Biochemist: The target is a SnoaL-like polyketide cyclase from unclassified Cyanobacteriota, with this sequence: MTYRSTEQVFRDHLALAQAGDVETDLARNFAPDCVPLTRFGTFMGHAGVRDVAQLVAEQLGPATYDYKTVGWSGELAFLEWTAATDRATIPDGADSFLIQAGQIRAMTIHDSVYPPSTASPQE

The starting design is a 67-residue minibinder: MEDDDDSRERIARRLRKIIAVVLKHFLRNPRGSSPDALAVIRDFVRFLSRFLRDFGRDEFQSDDFRD

How does it sit on the target?

Structural biologist: It has two helices and a trailing loop, but no placement we can trust. All structures and binding effects here are computed, so they are plausible estimates, not measurements.

Biochemist: Each design edits the running best, and residues are the binder's unless we assign them to the target. Does V40I/I41L/F51E make a stronger binder, a weaker one, or no change?

Structural biologist: A weaker one, by prediction. All three edits lie in helix 2, where F51E trades an aromatic ring for a charge. Neither design docks reliably, so contacts cannot explain the loss.

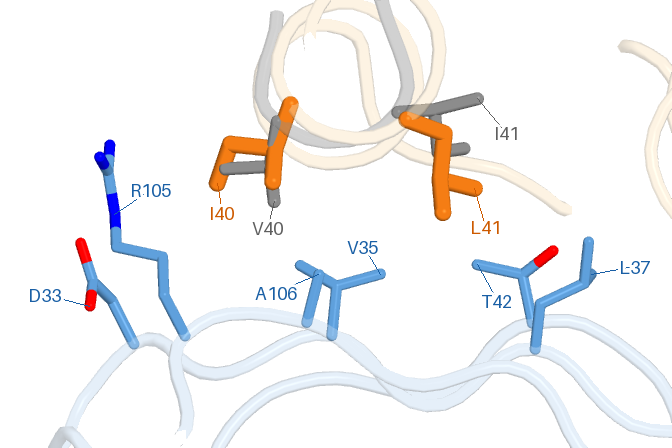
V40I/I41L near target V35, L37 and R105, with old side chains gray, new ones orange and target residues blue. Here and below, any dashes link polar atoms that lie close in one sampled model; only those that persist from model to model count as bonds in the text.

Biochemist: Would F44H/R57E be a step backward?

Structural biologist: Yes, predicted binding worsens. Helix 2 gets a more polar ring and a loop charge is reversed, with the binder's position still uncertain.

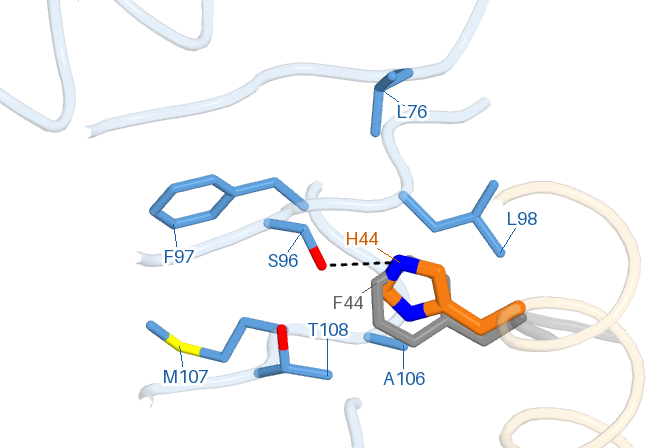
F44H near target L76, S96 and L98.

Biochemist: Would M1N/D36S/F60Y leave binding unaffected?

Structural biologist: No, it is expected to drop. Two loop residues become more polar and helix 2 loses an acid, but no dependable pose shows which matters.

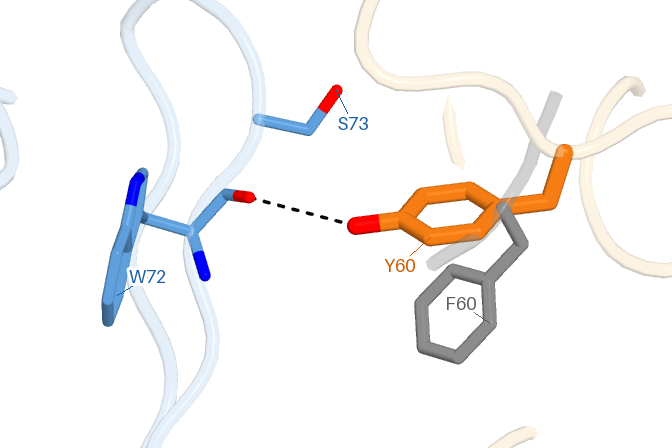
F60Y near target W72 and S73, with the old binder laid onto the new pose.

Biochemist: Is R14D/V21M/D63I likely to gain or lose affinity?

Structural biologist: Likely neither; predicted affinity roughly holds. A charge reversal and a longer side chain in helix 1, plus a hydrophobic loop residue, leave the docking unresolved. The start remains the running best.

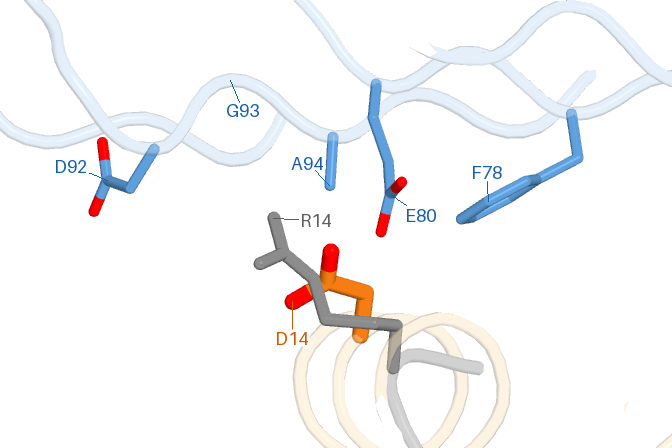
R14D near target F78, E80 and D92.

Biochemist: How should D6Y/F44H/R66S rank against the running best?

Structural biologist: Below it in predicted binding. Helix 1 and the tail each lose a charge, and histidine again replaces F44. There are no trustworthy contacts to interpret.

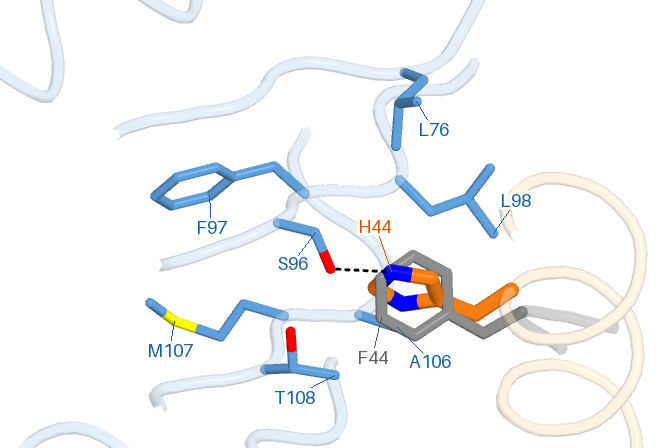
F44H beside target F97, A106 and M107.

Biochemist: Does D36L/D64E tend to improve or spoil binding?

Structural biologist: It tends to spoil it in the predictions. A helix 2 acid becomes hydrophobic and a tail acid lengthens. The binder still finds no clear seat, so the cause stays open.

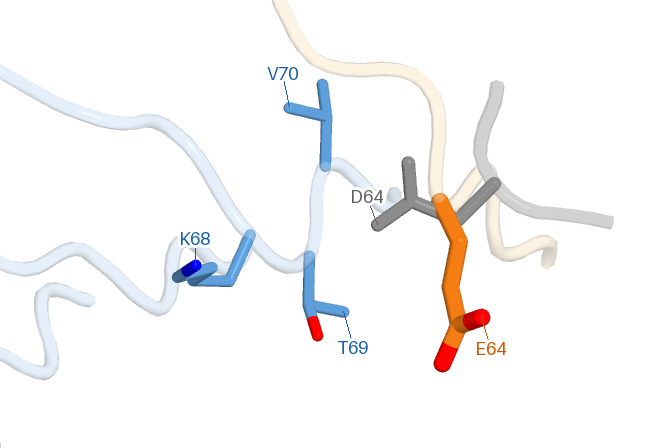
D64E near target K68, T69 and V70.

Biochemist: Where does I18K/Q61K/D63I belong: stronger, weaker or unchanged?

Structural biologist: Far stronger, by prediction, and now with a well-defined pose. K18 in helix 1 forms a salt bridge with target E80 and rests against target A94 and H110. In the loop, K61 makes a backbone-to-backbone hydrogen bond with target W72, while I63 has no lasting contact. Lysine's long stem and positive tip may help fix helix 1 in place, though no edit is isolated. This becomes the running best.

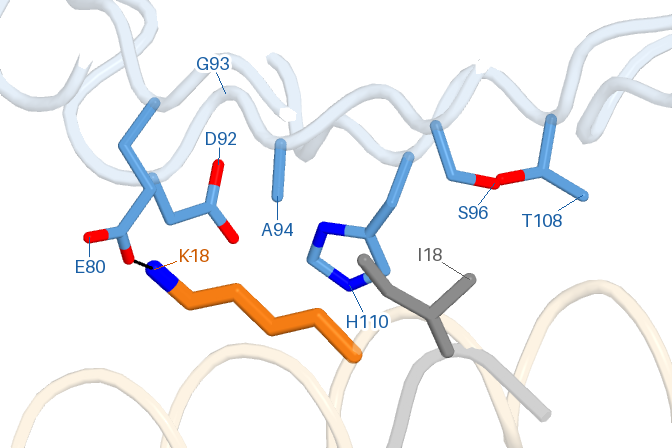
I18K near target E80, A94 and H110.

Biochemist: Is L23M/I41V/F44Y a step backward?

Structural biologist: Yes, predicted binding worsens sharply, and the pose becomes uncertain. Beforehand, L23 in helix 1 only grazes target L37 and T108, I41 meets target V35 and L37, and F44 nestles among target L76, S96, F97, L98, A106 and M107. That largely nonpolar patch may accommodate tyrosine's hydroxyl poorly.

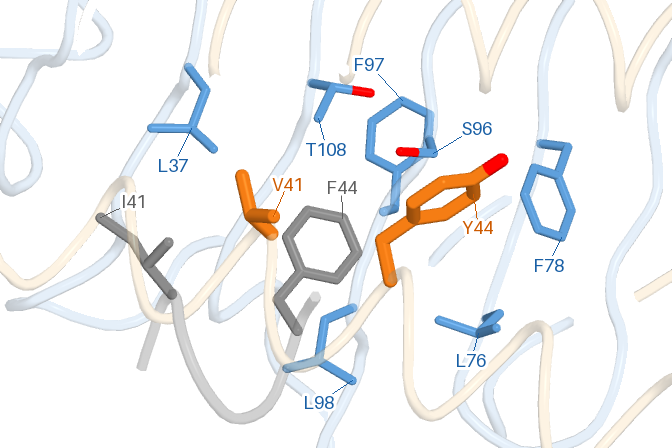
F44Y/I41V near target L37, S96 and L98, with the variant laid onto the earlier pose.

Biochemist: Is it true that A37F/L48Y leaves binding unaffected?

Structural biologist: No, computed binding drops steeply, and reliable docking is lost. In the running best, these helix 2 residues both touch the target: A37 at target V35, and L48 at target L76 and F78. Bulky rings may overcrowd either spot.

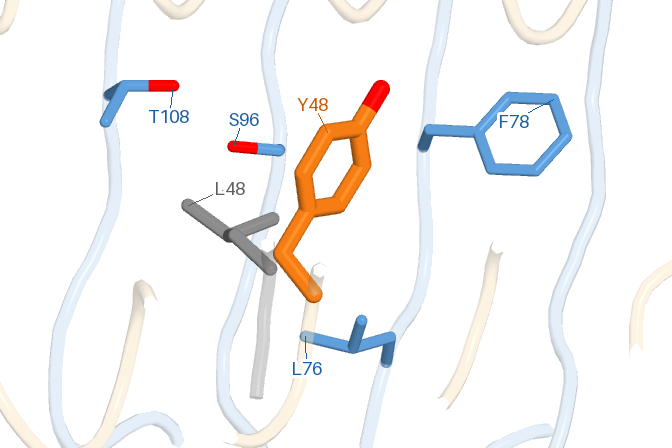
L48Y near target L76 and F78.

Biochemist: Should K18Q/F44T/F47R gain or lose affinity?

Structural biologist: It is predicted to lose a great deal, along with its defined pose. Glutamine cannot keep the salt bridge to target E80, threonine fills less space than F44, and arginine puts a charge where F47 in helix 2 covers target L76 and L98. Any of these could hurt.

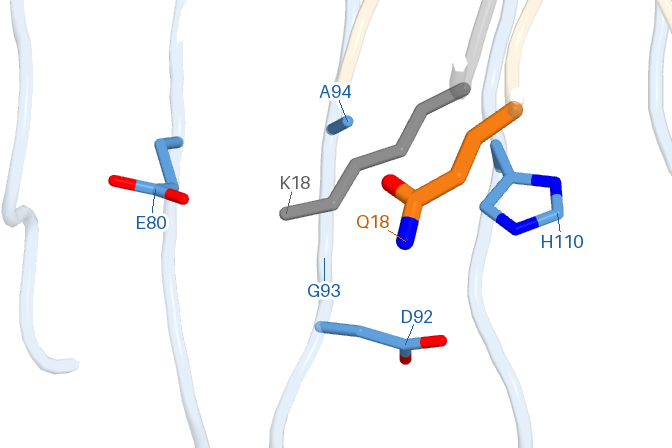
K18Q near target E80, A94 and H110.

Biochemist: Where does V40I/F44H rank against the running best?

Structural biologist: Far below in predicted binding, with no settled placement. Before the edits, V40 lies against target V35 and R105. Isoleucine adds just one carbon there, so I suspect the polar histidine in F44's hydrophobic seat, though this pair cannot separate them.

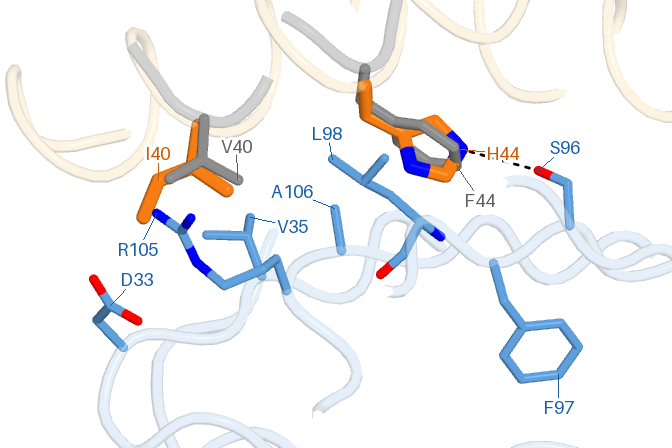
F44H/V40I near target V35, L98 and R105.

Biochemist: Does I41V/F44Y/F60M improve binding or spoil it?

Structural biologist: It is expected to spoil it. V41 still reaches target V35 and L37, and Y44 gains hydrogen bonds to target S96 and the backbone of target S96 and F97. In the loop, M60 keeps F60's contacts with target G71 and F78 and adds target W72 and S73. But the pose shifts: L48 leaves target L76, and E59 and K61 lose their backbone hydrogen bonds to target S73 and W72, respectively. The new contacts apparently fail to repay those losses.

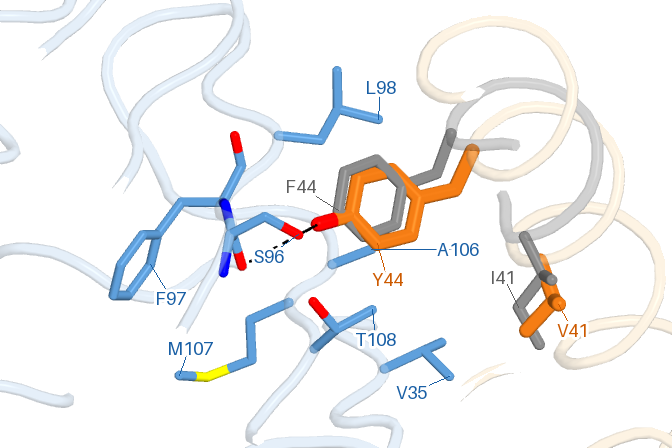
F44Y/I41V near target V35, S96 and F97.

Biochemist: How would you sort S33L/F65L: stronger, weaker or no change?

Structural biologist: Stronger, as modelled. Both are loop edits. S33 only brushes target T42, whereas L33 lies against target T42 and M44. F65 has no stable partner, but L65 settles against target L14, Y67 and V70. Nearby, I63 now meets target E7 and F10, and D64 gains a backbone hydrogen bond to target R11, although V40 leaves target V35. Either leucine may help by burying more nonpolar surface. Both carry forward in the running best.

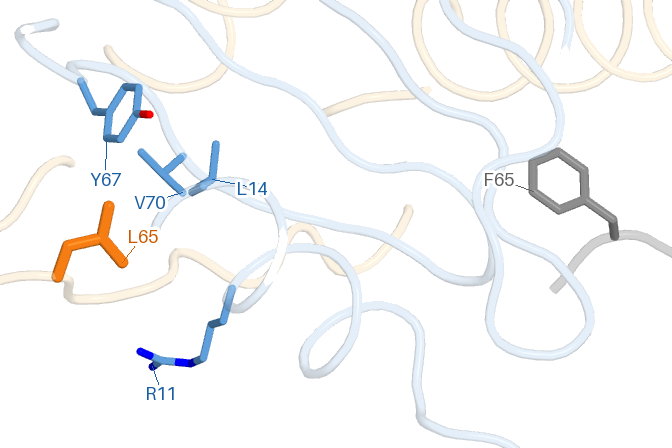
F65L near target L14, Y67 and V70, with the old binder laid onto the new pose.

Biochemist: Would V22N/F60Y set the binder back?

Structural biologist: Yes, predicted binding is much worse. V22 in helix 1 fits against target L37, T38, T108 and H110, and N22 trades that packing for a hydrogen bond to target T108. Y60 retains F60's partners. Elsewhere, K18 loses target H110 and L48 loses target F78, while V40 and F47 pick up target V35 and E75. Burying a polar amide may be costly, but F60Y could contribute too.

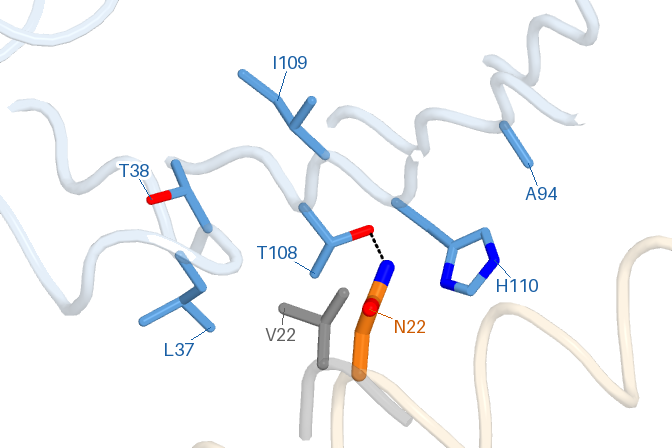
V22N near target L37, T108 and H110.

Biochemist: Would binding be unaffected by S7V/D36A/F44H?

Structural biologist: No, it is predicted to fall heavily, and the docking becomes unreliable. Neither S7 in helix 1 nor D36 in helix 2 steadily touches the target beforehand, which points to losing F44's packing as the likeliest cause.

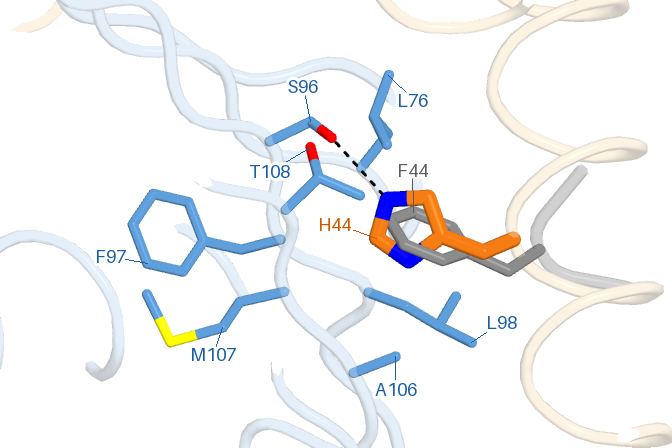
F44H among target L76, L98 and A106.

Biochemist: Is L15W/F44W/S62V likelier to gain affinity or lose it?

Structural biologist: To lose it, by a wide predicted margin. In helix 1, W15 keeps L15's contacts with target F78 and E80 and adds target T69. W44 reaches target L37 and T108 but gives up target L76 and F97. Loop position 62 only skims the surface either way. K18 gains a hydrogen bond to the backbone of target D92, yet V22, V40 and E59 lose their links to target T38, R105 and S73, respectively. The tryptophans may be too large for the surrounding fit.

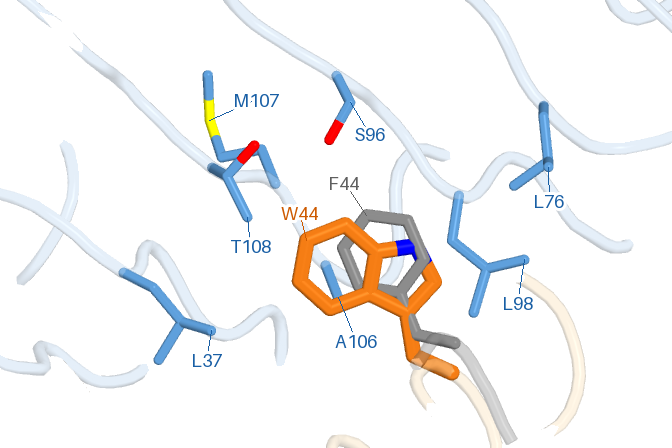
F44W near target L37, L76 and T108.

Biochemist: How does K17E/V40I/D43T rank against the running best?

Structural biologist: Above it in predicted binding, so these edits are kept. Position 17 in helix 1 has no steady contact before or after. I40 leans on target R105 as V40 does, and T43 in helix 2 lightly touches target L98 and Q100, where D43 has no regular partner. Such small contact changes do not really explain the gain. They do show that V40I can be tolerated, adding to the suspicion on F44H in their earlier pairing.

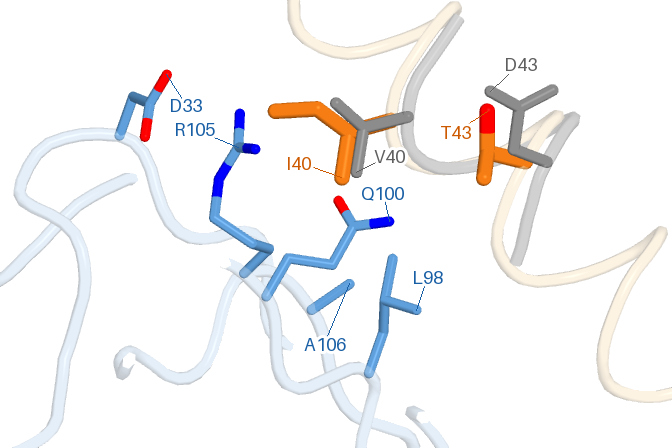
V40I/D43T near target L98, Q100 and R105.

Biochemist: Which design is best overall?

Structural biologist: That one, with a confidently modelled interface and far better predicted binding than the start. It carries K17E/I18K/S33L/V40I/D43T/Q61K/D63I/F65L.

Its sequence is: MEDDDDSRERIARRLREKIAVVLKHFLRNPRGLSPDALAIIRTFVRFLSRFLRDFGRDEFKSIDLRD

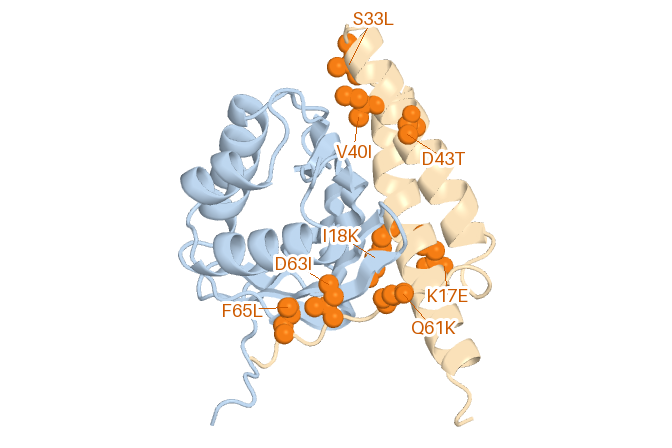
The final complex, with the target pale blue, the binder pale orange and side chains that differ from the start as orange spheres.

Biochemist: What does this target want from a binder?

Structural biologist: The predictions favor well-fitted hydrophobic side chains across its strands. On helix 2, phenylalanine at 44 sits centrally, F47, L48 and F51 gather around target L76, and I41 covers target V35 and L37. On helix 1, they favor nonpolar L15 and I19 against target F78, compact V22 by target T108, and positive R14 and K18 paired with target E80.

In the loops, they favor aliphatic residues at 33, 63 and 65, with the backbones of K61 and I63 hydrogen bonded to those of target W72 and V70.

They disfavor designs with histidine, threonine, tyrosine or tryptophan at 44, large rings at 37 and 48, or polar replacements at 22 and 47. Because the edits come in groups, these preferences are inferences, but extra bulk or a new hydrogen bond seems a poor trade for packing that already fits.